# Substitutions in a minibinder against a nuclear transport factor 2 family protein

The target was a nuclear transport factor 2 family protein from Pseudomonadota.

Target sequence: MAASRRSSRRETRARRQARRARPPKERTMAKSPTEVAKAAFQAYVDDDRAAIEALIADDLVFTSPYDNGIGRETYFTLCWPNHERMAGVDIVRAIESGNEALLTYVGRMKDGRASRNTEIFTIRDGRIHAVEVYFGWSIPHDAAPGQHKNP

Starting binder sequence: MSVLDILNKIADEFPPLDKPVIERYLKFYKEQGASDEQLKNFIFELMTIKSPDYDKVEELYEKYGVEDLAEKLREMRKSQ

A model of the two together, with the target as the first chain:
């Protein structure tokens, strides 16, 4: 999601599909915070702009080492294009607490890079209202198994 | 050579950064009116986060004449 970013210019068509307001009463069918967060990763893997637009709240606050509290529009300009570079996402763990989901994952890029990161999602009404991204380490790890990395 | 050009060359020689992503962010920030100092700070923070190989980071700043970032890194290392 946030760990790998690409330049892409293919978002214009999807903007119009997000026009319709959704009924509030369907919250009894709402996915869990973990399910919503996993759906966001799946949208990246599937190159599914419409899916990710439905999952991101209008008032999104997205924070990462790259992004300091960016909103929905900037997220789609800077972060979403990374879907084109992703080869896959392997979920290592998913932990749910209240309306938050903490997911640790390995993101694999098409150029062979991979990294282990953690993201914390704040979910309300089936939508992502906040994301915090914590970079981990490269895969494979720079240090040999059982060793400390020498500088 | 502009600061933008210099920072893109540094990113190209620093594999822990994803060059196409960095290029997109630098261009976006420049188009939003970011100063040369703001662009430098963006790269500084990311290179420091993405790799603990500060000798290599300092080498790249010196190679490309970004002495203010090299000095900032030396100050940070002294406070460790």
């Amino acid at each position: 999601m946030a760990a790998s970013r690409r330049s892409s210019r293919r978002e214009t068509r999807a903007r119009r599909q997000a026009r319709r307001a959704r009924p509030p009463k369907e919250r009894t069918m709402a996915k869990s915070p973990t399910e919503v967060a996993k759906a966001a990763f799946q949208a990246y893997v599937d190159d599914d702009r419409a899916a990710i637009e439905a999952l991101i709240a209008d008032d999104l606050v997205f924070t990462s080492p790259y992004d300091n509290g960016i909103g929905r529009e900037t997220y789609f300009t800077l972060c979403w294009p990374n879907h084109e570079r992703m080869a896959g996402v392997d979920i290592v763990r998913a932990i749910e607490s209240g309306n938050e989901a903490l997911l640790t994952y390995v993101g694999r890029m098409k150029d062979g890079r991979a990294s282990r990161n953690t993201e914390i999602f704040t979910i309300r009404d089936g939508r992502i209202h906040a994301v915090e991204v914590y970079f981990g380490w490269s895969i494979p790890h720079d240090a040999a198994p059982g060793q400390h990395k020498n500088p | 050579m502009s600061v933008l050009d210099i920072l893109n060359k540094i990113a190209d020689e620093f594999p822990p950064l994803d060059k196409p992503v960095i290029e997109r962010y630098l261009k976006f920030y420049k188009e939003q009116g970011a100063s040369d100092e703001q662009l430098k700070n963006f790269i500084f923070e990311l290179m420091t986060i993405k790799s603990p190989d500060y000798d290599k980071v300092e080498e790249l700043y010196e190679k490309y004449g970004v002495e203010d970032l090299a000095e900032k890194l030396r100050e940070m290392r002294k406070s460790q």

All structures and outcomes below were computed, and none was checked by experiment.

## Binder helices 2 and 3

Design 1 introduced V21I+R24K into helix 2. V21 lay against target Y66, while R24 rested on target P81 and hydrogen-bonded to N82 and the L78 backbone. The prediction was a loss in affinity, and no reliable pose emerged. Lysine probably could not bridge both partners as arginine's branched tip did, although V21I may have contributed.

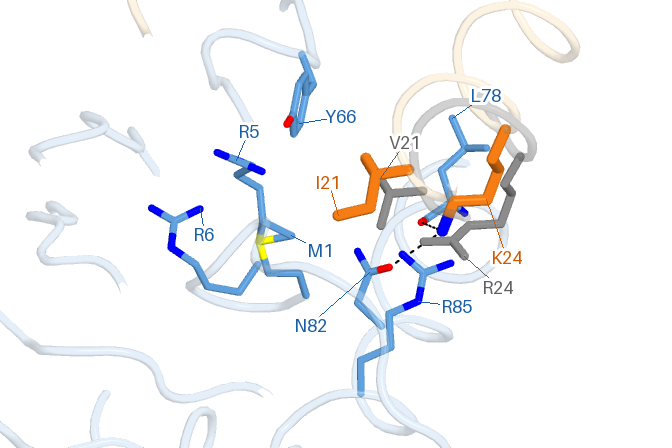
V21I+R24K near target Y66, L78, N82 and R85, with old side chains gray, new ones orange and target residues blue. Each close-up shows one of several predicted models, with close polar atoms joined by dashes; the text counts only contacts that most of the models share.

Design 2, R24F+K50Y, replaced the same arginine and a helix 3 lysine that contacted target F135. Predicted binding went down, and the binder's placement became uncertain. Phenylalanine cannot supply arginine's hydrogen bonds, but the two effects were not separated.

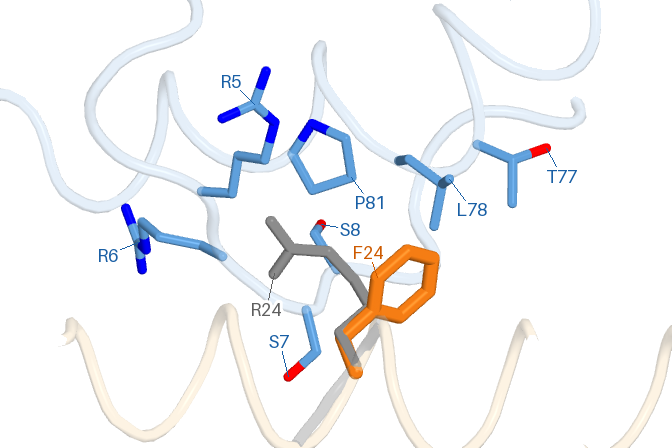
R24F overlaid on the earlier pose, near target T77, L78 and P81.

Design 3, I49R, changed a helix 3 residue that only grazed target P65 and F135. The modelled complex seemed more loosely bound and had no dependable pose. Placing a second positive charge beside binder K50 may have been unfavorable.

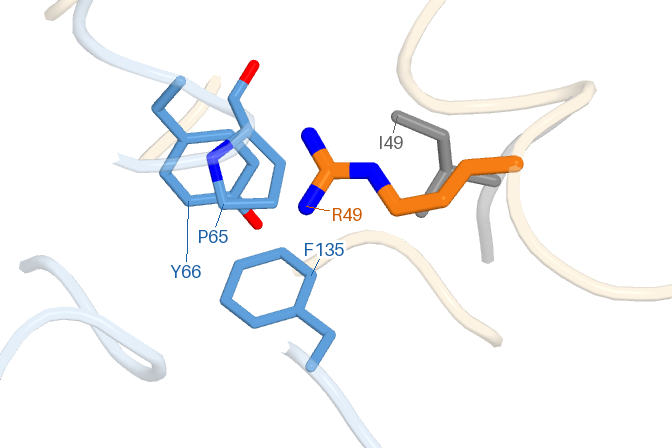
I49R overlaid on the earlier pose, near target P65, Y66 and F135.

Design 4, I49R+K50L, altered both residues facing target F135. Predicted affinity rose, making this the current lead. In a shifted pose, R49 lay against target P65 and hydrogen-bonded to its backbone, L50 retained the F135 contact, and binder Y29 lost its bond to the target Y66 backbone. Comparison with design 3 suggested that the arginine was better accommodated beside a neutral, hydrophobic neighbor.

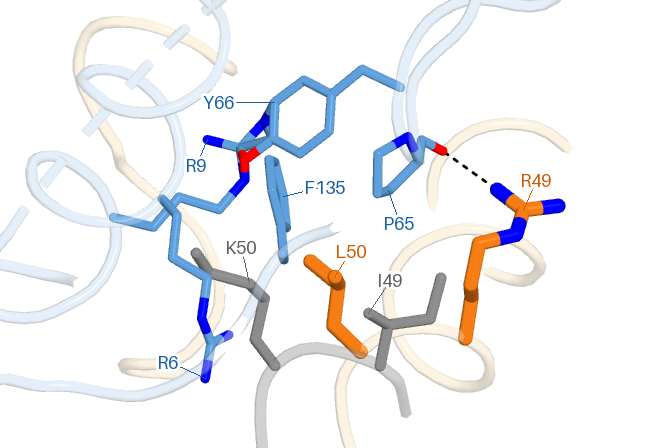
I49R+K50L near target P65, Y66 and F135.

Design 5, F28Y, added a hydroxyl to the helix 2 ring covering target T74, T77 and L78. In silico, affinity was essentially unaltered, and the current lead was retained. Y28 touched the same residues without forming a hydrogen bond, while the pose moved and R49 stopped packing against target P65.

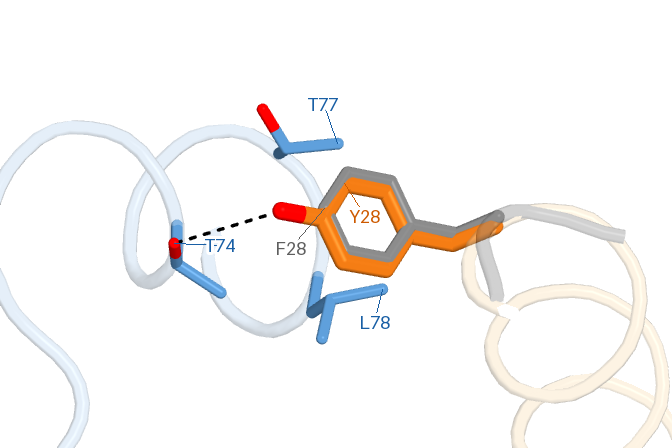
F28Y beside target T74, T77 and L78.

## Binder helix 2 and the preceding loop

Design 6 combined D18N+Y25F+L50V. D18 formed a salt bridge with target R85, and L50 contacted target F135. Y25 lay against target Y66, D67 and L78 and hydrogen-bonded to D67. The model pointed to a large loss in affinity, with no credible pose. Removing a charge and a hydroxyl plausibly cost two polar links, though no single substitution could be blamed.

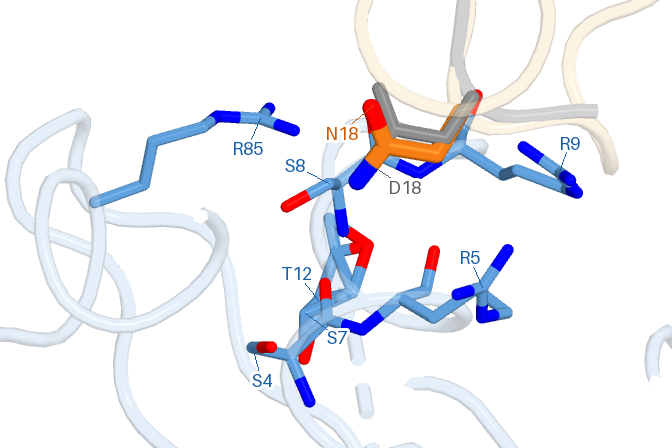
D18N overlaid on the earlier pose, near target R5, R9 and R85.

Design 7, L17T+R24H, changed a loop leucine that brushed target Y66 and the arginine bonded to target L78 and N82. Predicted binding dropped sharply, leaving the pose unresolved. Histidine was probably too short to reach both partners; the role of L17T remained unknown.

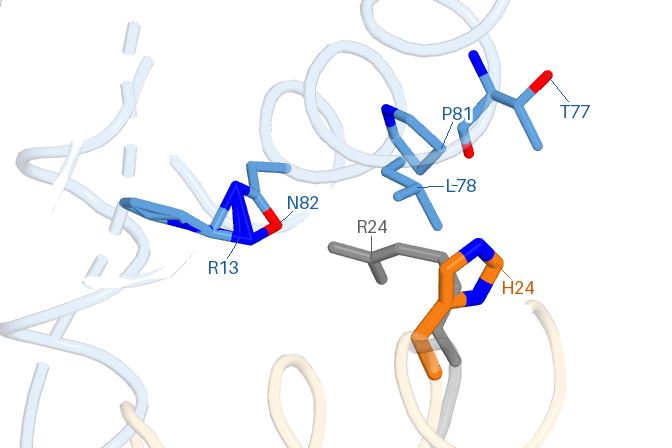
R24H overlaid on the earlier pose, near target L78, P81 and N82.

Design 8 carried L17M+Y25W+Y29L. L17 and Y29 made only marginal contact with target Y66 and L78, respectively, whereas Y25 was hydrogen-bonded to target D67. The modelled complex seemed far more loosely bound and could not be placed reliably. Tryptophan, bulkier and lacking the hydroxyl, was a plausible but unisolated cause.

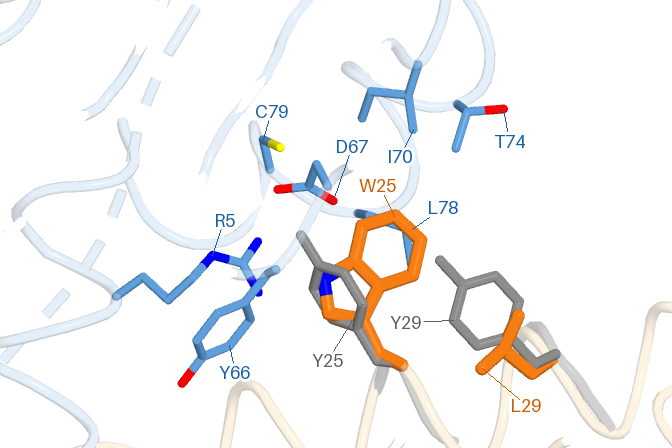
Y25W+Y29L overlaid on the earlier pose, near target Y66, D67 and L78.

Design 9 applied R24E to the arginine spanning target L78, P81 and N82. Computed affinity fell steeply, and no trustworthy pose remained. Glutamate cannot donate a hydrogen bond to a backbone carbonyl, and its negative charge would probably be repelled there.

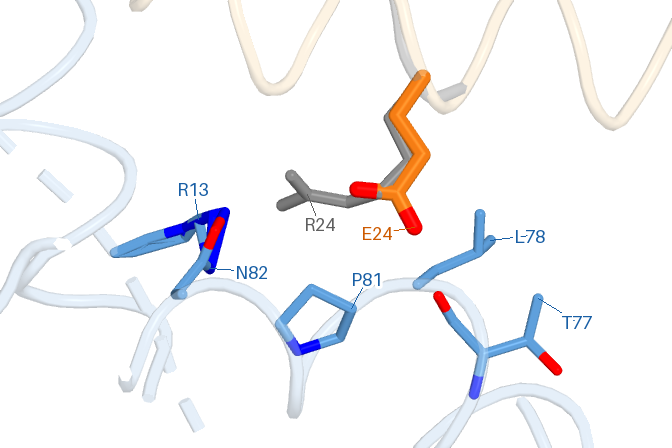
R24E overlaid on the earlier pose, near target L78, P81 and N82.

## The aromatic contacts and binder helix 4

Design 10 paired F28Y+F42M. F28 covered target T74, T77 and L78, and F42, in helix 3, just reached target Y66. In silico, the pair raised affinity and became the current lead. The pose shifted, Y28 added a hydrogen bond to target T74, and Y29 settled against target L78. M42 had no persistent target contact. Because F28Y alone had been neutral, the flexible methionine may have allowed a seating in which the hydroxyl found a partner.

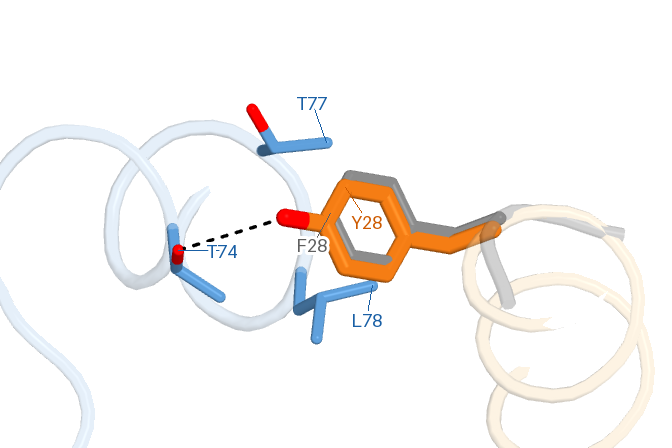
F28Y beside target T74, T77 and L78.

Design 11, I22M, replaced a helix 2 residue nestled against target Y66. The prediction was a loss in affinity. M22 only skimmed that ring, and R49 lost its packing against target P65. The rigid, branched isoleucine probably supported this region better.

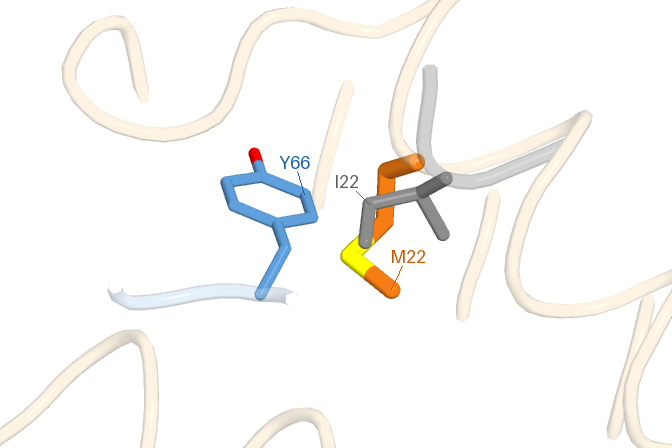
I22M beside target Y66.

Design 12, Y61F, removed a hydroxyl from a helix 4 residue with no lasting target contact. Predicted binding went up, and this became the current lead. F61 also stayed off the interface, but the pose moved. Binder L17 gained contacts with target R85 and K110, including a hydrogen bond from its own backbone to R85. Binder P20 left target R85, V21 left target Y66, and R49 lost its bond to the target P65 backbone. Any effect was presumably indirect, perhaps through the binder's internal packing.

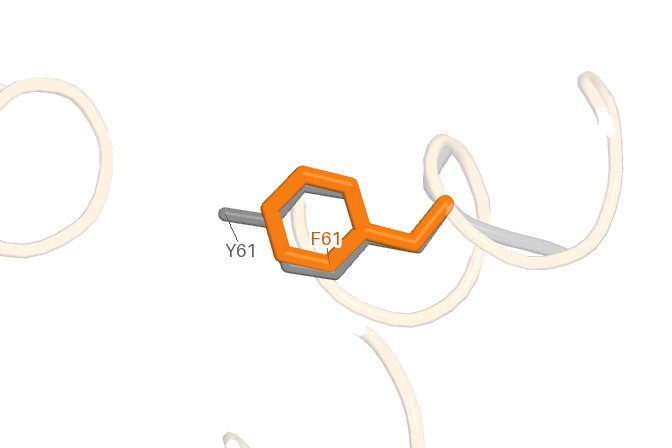
Y61F, with the old binder overlaid on the new pose and no target residue close enough to be drawn.

## Contacts with target residues 74 to 85

Design 13, R24A, truncated the arginine that lay across target L78 and P81 and bonded to N82 and the L78 backbone. The modelled complex seemed much more loosely bound, without a reliable pose. Since alanine adds neither charge nor bulk, the missing arginine contacts were the likely cause.

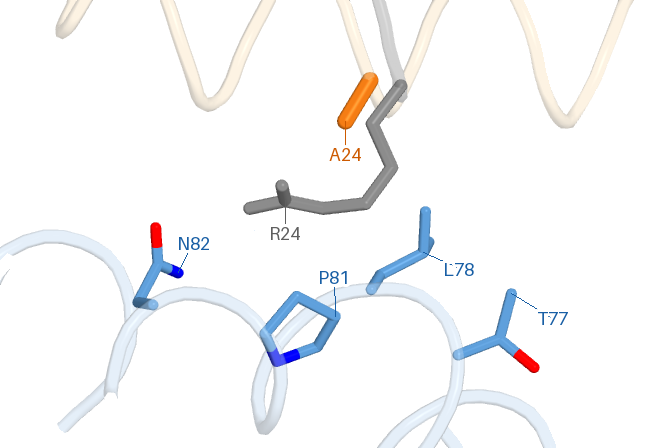
R24A near target T77, L78, P81 and N82.

Design 14 introduced L17D+R24F+L50K. L17 now lay against target R85, K110 and D111, R24 held its usual bonds, and the L50 backbone hydrogen-bonded to target R113. Predicted affinity fell markedly, and placement was uncertain. Losing R24 could have sufficed, although an aspartate near target D111 and a lysine near target R113 might also have met repulsion.

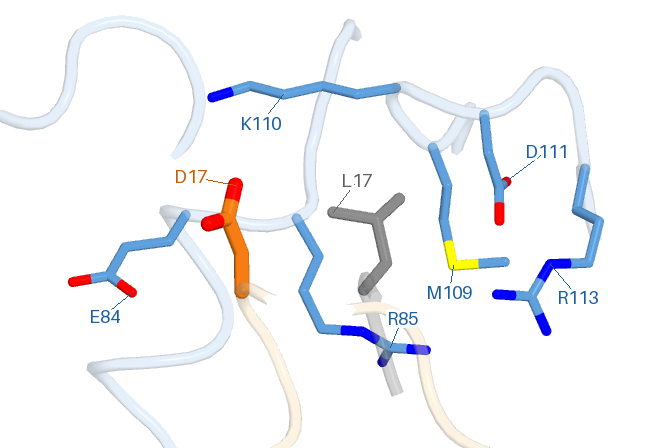
L17D overlaid on the earlier pose, near target R85, K110, D111 and R113.

Design 15 comprised R24K+Y28W+Q80D. R24 bonded to target L78 and N82, Y28 bonded to target T74, and the terminal Q80 had no regular target contact. In silico, affinity was greatly lowered, with no convincing pose. As in design 1, lysine may have been a poor stand-in for arginine, but the tyrosine hydroxyl was lost as well.

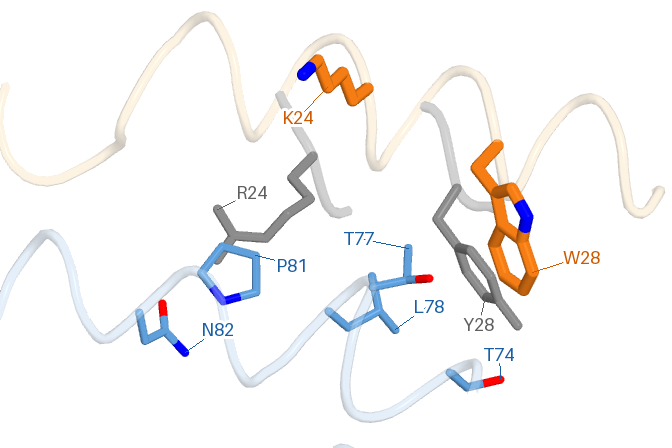
R24K+Y28W overlaid on the earlier pose, near target T74, L78, P81 and N82.

## The periphery and the patch around target Y66

Design 16, E31K+I43A+S79N, changed residues in helices 2, 3 and 5, none in sustained contact with the target. The prediction was a gain in affinity, and all three entered the current lead. The new side chains also stayed clear of the target, so the contacts did not explain the result.

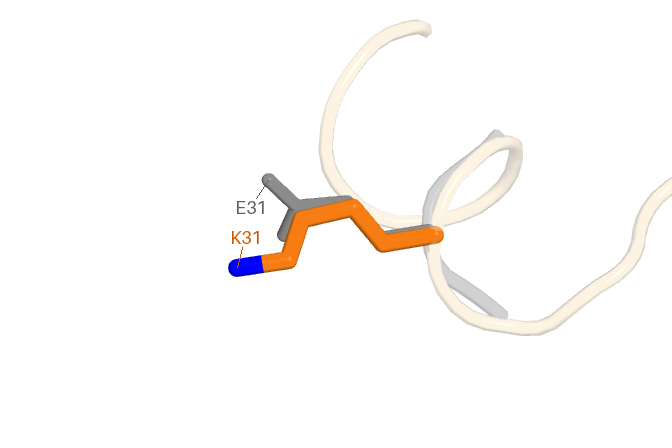
E31K, with no target residue close enough to be drawn.

Design 17, Y29L, replaced a helix 2 ring resting on target L78. Predicted binding went up, making this the current lead. L29 made no consistent target contact, but binder M42 now packed against target Y66. The smaller residue may have let its neighbors settle closer. This suggested that Y29L had not driven the loss in design 8, although the background differed.

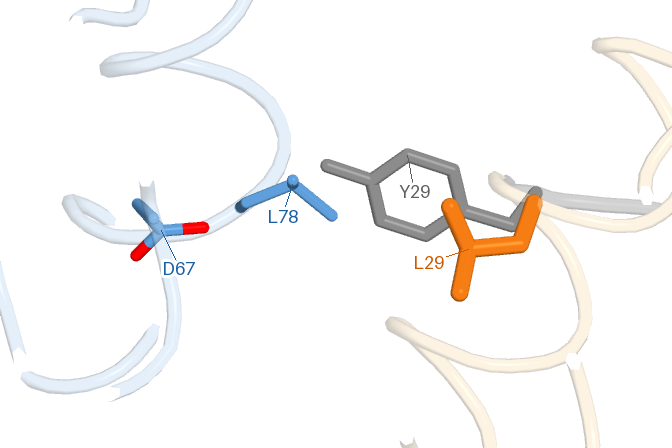
Y29L near target D67 and L78.

Design 18, R49L, shortened the side chain spanning target P65, Y66 and F135. The modelled complex seemed more loosely bound. L49 kept Y66 and F135 but not P65, and binder Y25 and M42 both lost their packing against target Y66. Arginine's length probably helped it cover the whole patch.

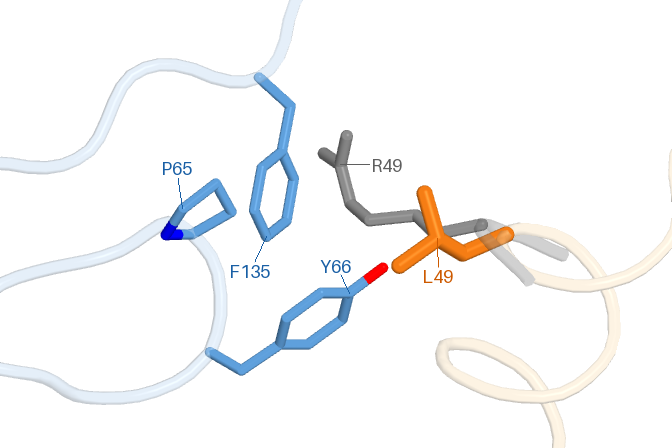
R49L beside target P65, Y66 and F135.

Design 19, Y25F, removed the hydroxyl bonded to target D67 from the ring lying against target Y66, D67 and L78. Predicted affinity fell heavily, and no dependable pose was found. With the ring preserved, the lost hydrogen bond was the likeliest cause, and it could also account for designs 6 and 8.

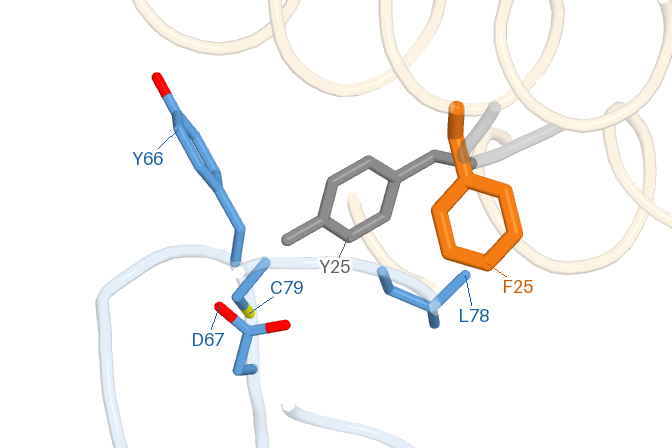
Y25F overlaid on the earlier pose, near target Y66, D67 and L78.

## What the predictions favored

The best binder was design 17, carrying F28Y+Y29L+E31K+F42M+I43A+I49R+K50L+Y61F+S79N. Its interface was modelled with confidence, and its predicted binding far exceeded that of the starting sequence.

Final binder sequence: MSVLDILNKIADEFPPLDKPVIERYLKYLKKQGASDEQLKNMAFELMTRLSPDYDKVEELFEKYGVEDLAEKLREMRKNQ

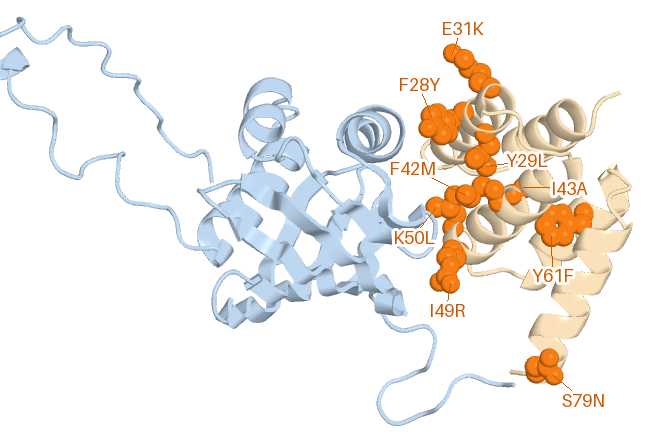
The final complex, with the target pale blue, the binder pale orange and side chains differing from the start as orange spheres.

The predictions favored two anchors on binder helix 2: arginine at 24, bonding to target N82 and the L78 backbone, and tyrosine at 25, bonding to target D67. Every design that replaced either fared worse, including the single substitutions R24E, R24A and Y25F.

Around target P65, Y66 and F135, the models preferred a long arginine at binder position 49, paired with leucine rather than lysine at 50, and isoleucine over methionine at 22. Binder M42, E45 and L46 also packed against target Y66. Tyrosine at 28 reached target T74, but brought a predicted gain only alongside M42. At the other edge, binder L17 contacted target R85, K110 and D111, and binder D18 formed salt bridges with target R85 and R113, although neither was varied alone.

The predictions argued against stripping the anchors' hydrogen-bond donors, even by seemingly conservative exchanges, and against shortening R49. Further predicted gains came from positions left without direct target contact, including L29 and F61.